Designing an antibody Fv against a bacterial 8-oxo-dGTP diphosphatase

A glutamate projects from a helix of bacterial 8-oxo-dGTP diphosphatase into a cluster of two tyrosines and a histidine on the starting antibody Fv. Around it, the site takes in more helical surface, neighboring strands and a loop bearing an arginine.

Target sequence: MGLVTAALIEEEQRILIAQRGRSKRFGRQWEFPGGKIMQGETPEACLRREIEEELNLKVRVEELFCTVHHQYPDFFIELMAFWCTIVGGSLELEEHEQVQWVTVPEMKKYDFVEADLDIIAALSNNWHKTKD

Starting Fv: VH: EVQLQESGTELVKPGASVKISCKASGYTYNSFVMHWVKQRPEQGLEWIGYILVALEITKYNEKFKVKATLTADQSSSTAYMQLNSLTSEDSAVYFCKRNTSFTGFFDYWGQGTTLTVSS VL: DIELTQSPSSLSASLGGKVTITCKASQDLSNYVGWYQHKPGKGPRLLIHYTSKLLPGIPSRFRGSGSGRDYSFSISNLEGGDIATYYCLQYYNNYTFGGGTKLEIK

Co-folded model of the target and the binder:
């Protein structure tokens, strides 16, 4: 069983997406930044750690947006996507080639890792819904 | 339970175009990734590509990039594949399928759409 | 593009017997290989993923093995219900199916 986190870092209805490094599996494909939860680590602590390591940003982890399940040969992965707010730091890319701030409709311009498409599907069902 | 309902058998002439449909039913959400696969007895199975229904985010096997155009209608939970400039090489059974689910793992396939291209 | 060469293209075997199917890739797949069963009139069914891991409900007489570029699939104690065409699948980068192996039982 693997627990994985993804950050939905939002500013003004735009979400940060990041392009994977060329040497990685799925190199140059786009993703929501995040990573694996370490033993004894909460999902929130994981996201704060991963985002600081990867992007040099400090984030406040907000509510869980969705959980996506992926079955792999050896284990079942839960991918948990959380809304995040930047509260400090300055953007500096450590592993990614570049980032973009995009609206949900604009995501169709980017070649996403297939696993993250389920997060985009969830975003497209709930984006801009009117609250009553 | 989730079901994938494909359009029926098609008989078409060379040079024409055809649009095959795949409707997902039996569930409460209507945005998902749909894959398409071609099957011919002598050539086996070939992956054509996928589409995210909500935003029409697509990825194609390079072999099919000109032949196939994937579209979708989120409101009806339906994915479409248009095949252009039909030849006898396009005669095949075409499957839609889902690899992953937002709420859990399952691997669902449609029953297949048989396309026959003949004069 | 990743190529898969699946052998043999057809097999004939007896009830209770064993068959083995191989799949050779044009590059290292890091075990991202699955095996499908396809019977006429039904959609294909995934039997094995990540080289050797059985899907829930699949009998242990189905077995997968291999590494690198070379992968194998076997069926022991053949039953009439095993008559089908079998495909390997790589999912390391995009998706490529092998050419298929049609299994007949005498």
């Amino acid at each position: 069983m693997g627990l994985v986190t993804a950050a939905l870092i939002e500013e003004e209805q735009r979400i940060l997406i990041a392009q994977r490094g060329r040497s990685k599996r799925f190199g140059r494909q786009w993703e929501f930044p995040g990573g694996k939860i370490m033993q004894g680590e909460t999902p929130e602590a994981c996201l704060r750690r991963e985002i600081e390591e990867e992007l040099n940003l400090k984030v406040r982890v907000e509510e869980l947006f969705c959980t996506v399940h992926h079955q792999y040969p050896d284990f079942f992965i839960e991918l948990m996507a959380f809304w995040c707010t930047i509260v400090g730091g300055s953007l500096e890319l450590e592993e990614h080639e570049q980032v973009q701030w995009v609206t949900v409709p604009e995501m169709k311009k980017y070649d996403f890792v297939e696993a993250d498409l389920d997060i985009i599907a969830a975003l497209s069902n709930n984006w801009h819904k009117t609250k009553d | 339970e989730v079901q994938l309902q494909e359009s029926g058998t098609e008989l078409v002439k060379p040079g024409a175009s055809v649009k095959i449909s795949c409707k997902a039913s039996g569930y409460t959400y209507n945005s998902f990734v749909m894959h398409w696969v071609k099957q011919r007895p002598e050539q086996g199975l070939e992956w054509i590509g996928y589409i995210l229904v909500a935003l029409e985010i697509t990825k194609y096997n390079e072999k099919f990039k000109v032949k196939a155009t994937l579209t979708a209608d989120q409101s009806s939970s339906t994915a479409y594949m248009q095949l252009n400039s039909l030849t006898s090489e396009d005669s095949a059974v075409y499957f839609c399928k889902r690899n992953t689910s937002f709420t859990g793992f399952f691997d669902y396939w449609g029953q297949g759409t048989t396309l026959t291209v003949s004069s | 593009d990743i190529e898969l060469t699946q052998s043999p293209s057809s097999l004939s075997a007896s009830l209770g017997g064993k068959v083995t199917i191989t799949c050779k890739a044009s590059q290292d797949l890091s075990n991202y290989v699955g095996w499908y069963q396809h019977k006429p009139g039904k959609g294909p069914r995934l039997l094995i993923h990540y080289t050797s891991k059985l899907l829930p409900g699949i009998p242990s007489r189905f077995r997968g093995s291999g590494s690198g570029r070379d992968y194998s699939f076997s069926i022991s104690n053949l039953e009439g219900g095993d008559i089908a065409t079998y495909y390997c699948l790589q999912y390391y980068n995009n998706y490529t199916f092998g050419g298929g192996t049609k299994l007949e039982i005498k």

The glutamate is Glu114. Antibody residues carry the label VH or VL, and unlabelled residues belong to the target. Numbering runs sequentially along each chain rather than following an antibody scheme. All structures and binding effects described here are predicted, not measured.

Trial 1. VH N30L/S31V/K59N makes predicted binding much weaker than that of the starting Fv, which remains the working design. Originally, VH Asn30 grazes Asn125, VH Ser31 rests against Ala121, and VH Lys59 forms a salt bridge with Asp111. The variant cannot be placed reliably on the target. Losing the charge pair is a plausible cause, but the three changes are not tested separately.

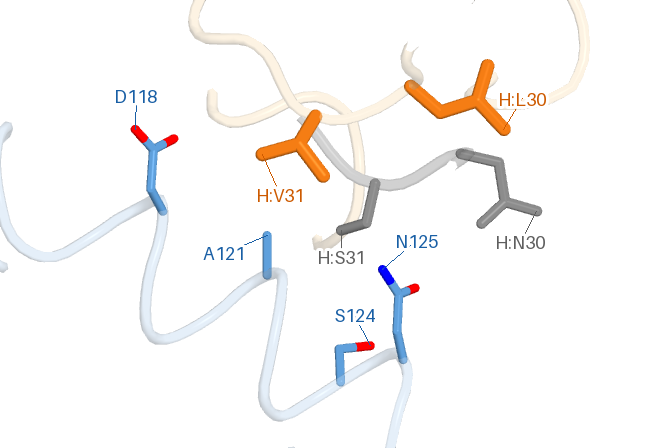
VH S31V and N30L near target Asp118, Ala121, Ser124 and Asn125, with old side chains gray, new ones orange and target residues blue. Here and below, any dashes link polar atoms that lie close in one sampled model; the description keeps to bonds found in a majority of the models.

Trial 2. VH L55M/K59D/N99V comes out far behind in the prediction. In the working design, VH Leu55 lies against Ser124 and VH Asn99 just reaches Glu114. No dependable binding mode emerges for the variant. Aspartate in place of VH Lys59 could repel Asp111, although the other changes may contribute.

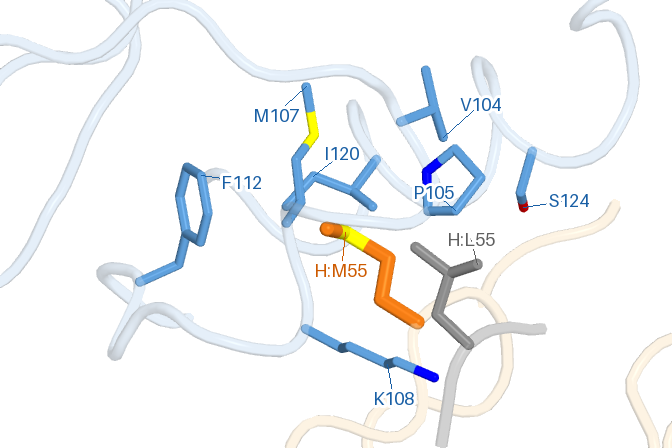
VH L55M, laid onto the earlier pose, near target Lys108, Ile120 and Ser124.

Trial 3. With VL Y95F, predicted binding is much weaker. This CDR-L3 tyrosine both touches Glu114 and hydrogen-bonds to it. Phenylalanine keeps the ring and lacks only the hydroxyl, yet the modelled complex becomes uncertain, suggesting that the bond to the carboxylate matters.

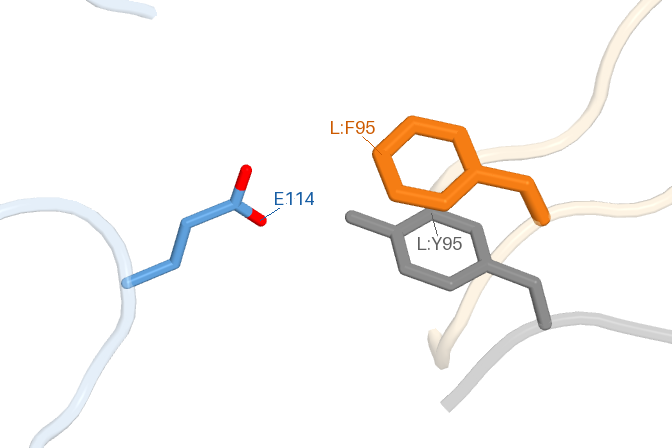
VL Y95F beside target Glu114.

Trial 4. VL Y95R comes out behind the working design in the prediction, though less severely than phenylalanine. Arginine could in principle pair with Glu114, but no trustworthy arrangement is found. A positive charge apparently cannot replace a hydroxyl held in position by a rigid ring.

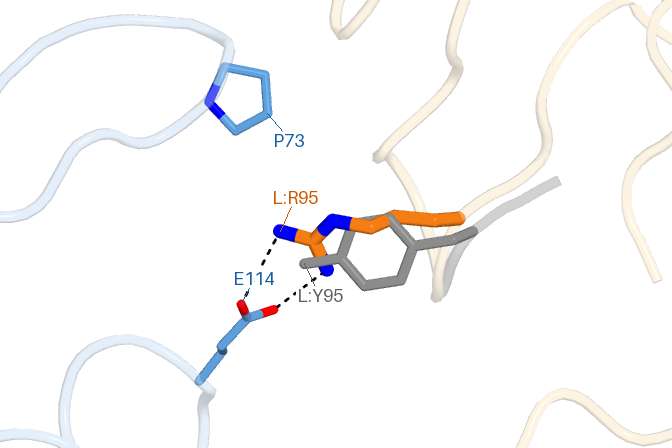
VL Y95R with target Pro73 and Glu114.

Trial 5. VH S31D/A54K/I57A gives much weaker predicted binding. Beforehand, VH Ser31 contacts Ala121, VH Ala54 brushes Ser124, and VH Ile57 nestles among Lys108, Leu117 and Ile120. The variant's contacts are unresolved. Shortening the isoleucine removes nonpolar surface, while the other changes put charges beside the helix, and either effect might be responsible.

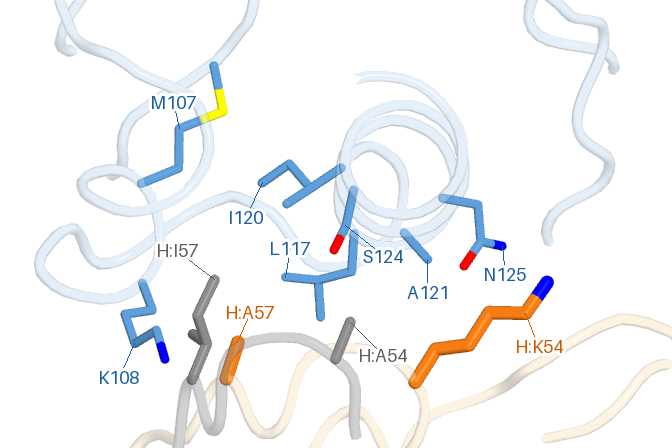
VH I57A and A54K near target Lys108, Leu117, Ile120 and Ser124.

Trial 6. With VH A54I, predicted binding is stronger, and the variant becomes the working design. Where alanine scarcely reaches Ser124, isoleucine fits against both Ala121 and Ser124. A hydrogen bond from framework VH Gln74 to Asn125 disappears, but fuller packing of CDR-H2 along the helix seems to outweigh it.

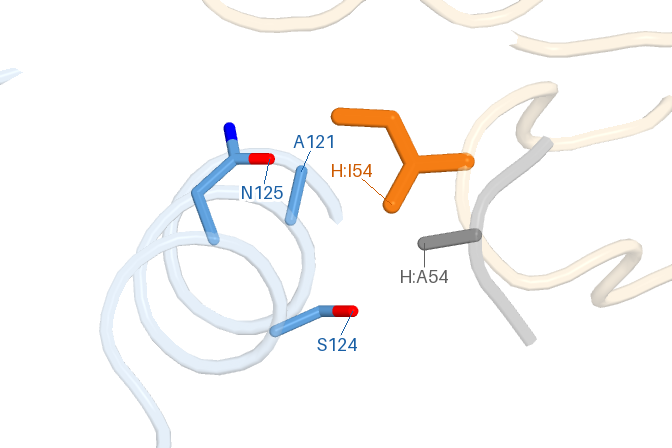
VH A54I with target Ala121, Ser124 and Asn125.

Trial 7. VH S31Y with VL Y32R/H49R falls far behind in the prediction. In the working design, VH Ser31 now hydrogen-bonds to Asp118, VL Tyr32 touches and hydrogen-bonds to Arg25, and VL His49 meets Pro73. The variant has no reliable placement. Crowding at the helix or repulsion from Arg25 could contribute, but neither is isolated.

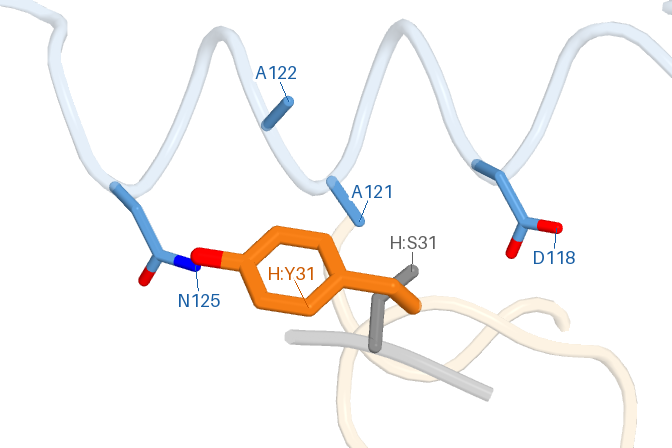
VH S31Y, laid onto the earlier pose, near target Asp118, Ala121, Ala122 and Asn125.

Trial 8. VL G34A/Y91G/Y92W comes out ahead in the prediction, and all three changes are kept. VL Ala34 touches Pro73 and Asp74, where glycine had no steady contact. VL Gly91 retains the backbone hydrogen bond to Arg25 and adds one to Asp74. VL Trp92 lies against Lys24 as well as Arg25, and its backbone now bonds to that of Phe26 instead of to Arg25. The Fv shifts, and VL Tyr32 loses its hydrogen bond to Arg25 while gaining contact with Phe75. Redistributing bulk may let VL settle against both target loops, though no single change can be credited.

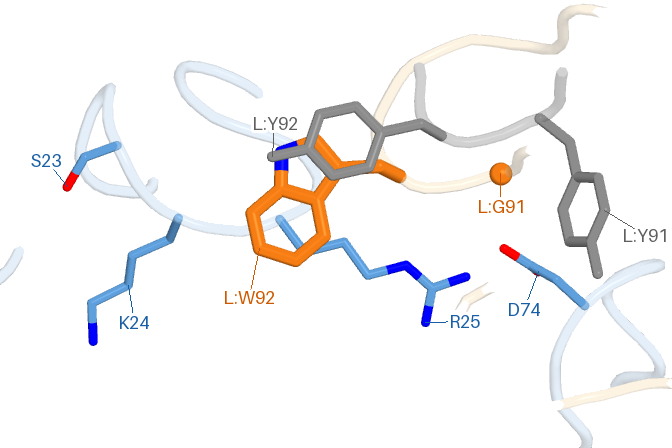
VL Y92W and Y91G with target Ser23, Lys24, Arg25 and Asp74.

Trial 9. VH T100G/F102M/F105A makes predicted binding stronger and is carried forward. Previously, VH Thr100 and VH Phe102 only skim the target around His69, while VH Phe105 rests on Phe76. Afterward, all three positions hydrogen-bond to Gln71 through their backbones, with VH Gly100 pairing directly with the target's main chain. VH Asn99 gains a bond to His70, and VL Leu55 now contacts Phe76. Together, the less bulky residues probably let CDR-H3 approach the strand more closely.

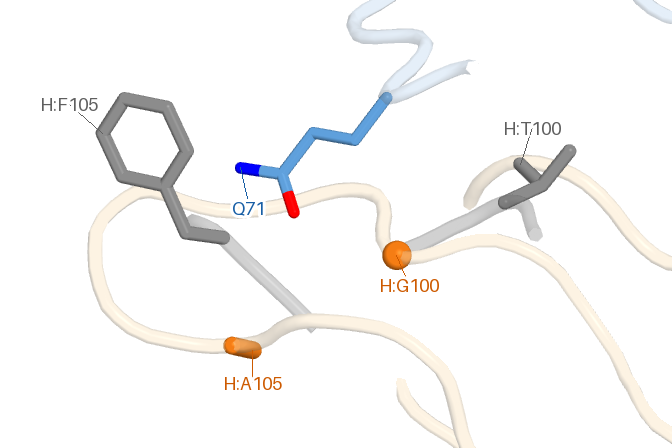
VH T100G and F105A beside target Gln71, with the old binder laid onto the new pose.

Trial 10. After VH G100Y, predicted binding is much weaker. Tyrosine gains contact with His69, but the main-chain pairing with Gln71 is lost, as are the bonds from VH Asn99 to His70 and from VH Met102 to Gln71. Neither tyrosine nor the original threonine makes glycine's pairing, suggesting that the close approach needs glycine's small size or flexibility.

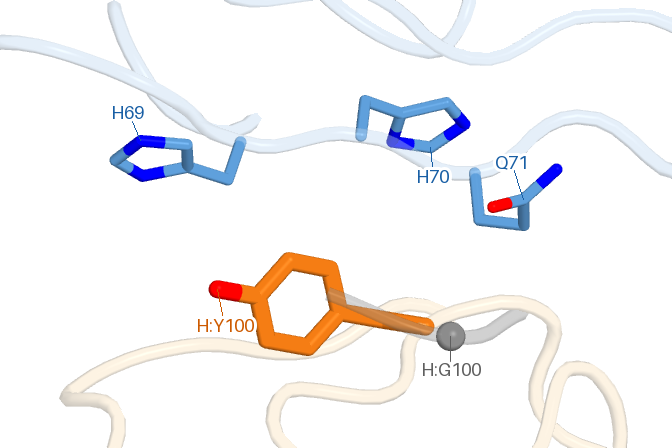
VH G100Y with target His69, His70 and Gln71.

Trial 11. VH F106Q with VL G91D/N93S comes out far behind in the prediction. In the working design, VH Phe106 grazes Gln71 and VL Gly91 bonds to Arg25 and Asp74. VL Asn93 touches Phe26 and hydrogen-bonds to Gln29 and the Gly27 backbone. The new complex is too uncertain to interpret. An aspartate near Asp74 may be repelled, and serine may be too short for asparagine's bonds.

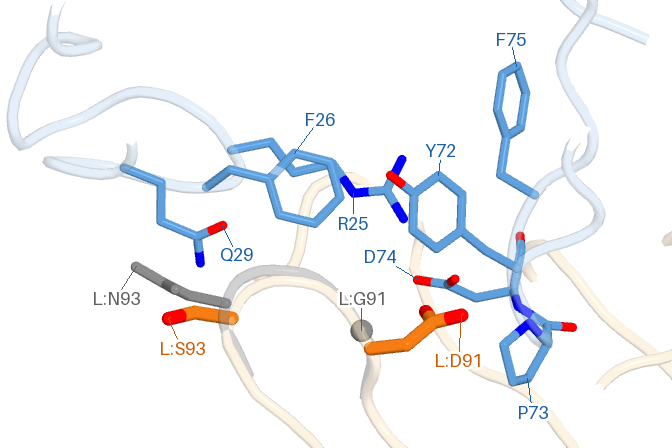
VL G91D and N93S, laid onto the earlier pose, near target Arg25, Phe26, Gln29 and Asp74.

Trial 12. VH S101T/M102S with VL N93Q leaves predicted binding about the same, so the working design stands. VH Ser102 touches His69 and lacks methionine's backbone bond to Gln71, but VH Thr101 makes such a bond where serine only brushed His69. VL Gln93 preserves asparagine's contacts and adds a bond to the Phe26 backbone. These exchanges appear to balance.

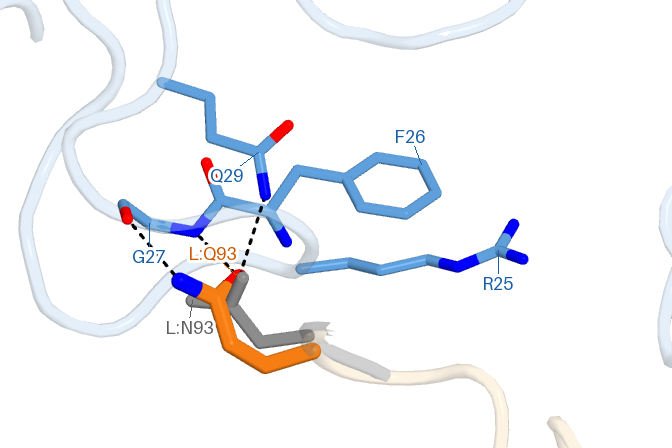
VL N93Q with target Arg25, Phe26, Gly27 and Gln29.

Trial 13. VH A105Y comes out roughly level in the prediction and is not adopted. Alanine's backbone bond to Gln71 gives way to packing against Phe76, a contact that phenylalanine also made here. The position seems to accept either a small residue or an aromatic one.

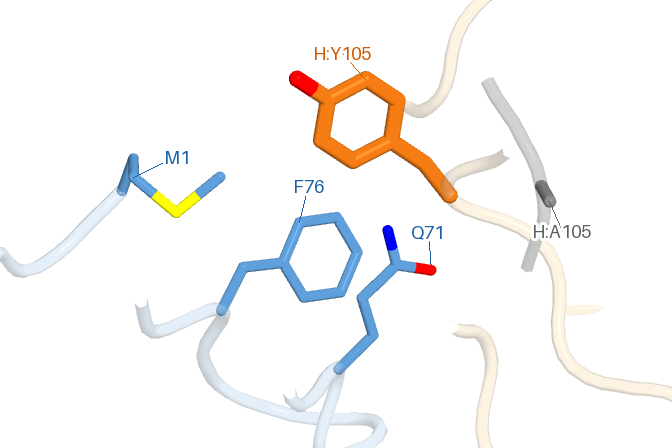
VH A105Y with target Met1, Gln71 and Phe76.

Trial 14. With VH Y50E, predicted binding is weaker, and the tyrosine stays. Its ring lies against Glu114 and Leu117. Glutamate still touches Glu114 but brings a like charge close to it, and the backbone bonds from VH Gly100 and VH Met102 to Gln71 disappear. Repulsion and lost ring packing probably disturb the fit beyond the changed position.

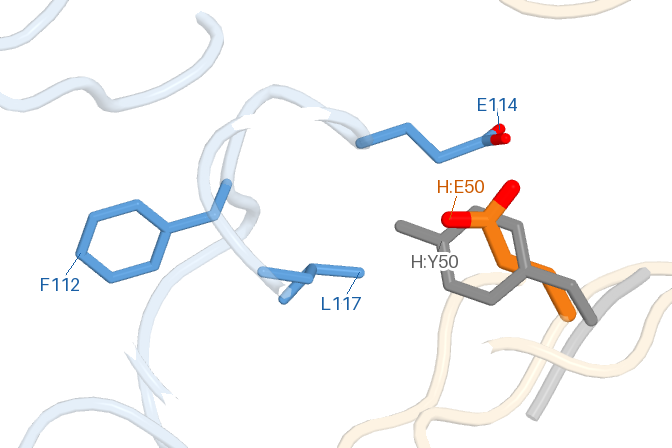
VH Y50E with target Phe112, Glu114 and Leu117.

The best design is the one reached in trial 9, combining VH A54I/T100G/F102M/F105A with VL G34A/Y91G/Y92W. Its predicted binding is much stronger than that of the starting Fv, and its interface is modelled with confidence.

Final Fv: VH: EVQLQESGTELVKPGASVKISCKASGYTYNSFVMHWVKQRPEQGLEWIGYILVILEITKYNEKFKVKATLTADQSSSTAYMQLNSLTSEDSAVYFCKRNGSMTGAFDYWGQGTTLTVSS VL: DIELTQSPSSLSASLGGKVTITCKASQDLSNYVAWYQHKPGKGPRLLIHYTSKLLPGIPSRFRGSGSGRDYSFSISNLEGGDIATYYCLQGWNNYTFGGGTKLEIK

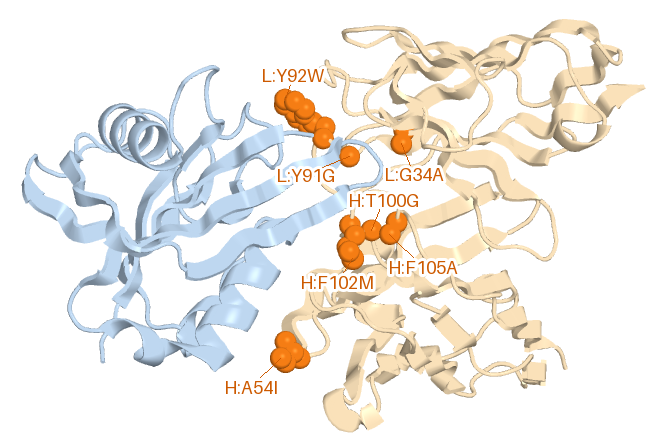
The whole final complex, with the target pale blue, the binder pale orange and side chains that differ from the start as orange spheres.

Around Glu114, the predictions favor hydrogen-bond donors and aromatic rings: VL Tyr95 with its hydroxyl, VH Tyr50 and the untested VH His35. Along the helix, they favor nonpolar bulk in CDR-H2. Isoleucine at VH 54 helps when introduced, although VH Leu55 and VH Ile57 make the clearer contacts in the final model. Nearby, VH Lys59 supplies a positive partner for Asp111.

At Gln71, the predictions favor backbone hydrogen bonds, with glycine at VH 100 and more latitude at VH 101, 102 and 105. The Arg25 and Asp74 loops suit the combination of small residues at VL 34 and 91, tryptophan at VL 92 and an amide at VL 93. The clearest things to avoid are removing the hydroxyl that bonds to Glu114, placing an acid beside that glutamate, and adding bulk at VH 100, where the two backbones meet.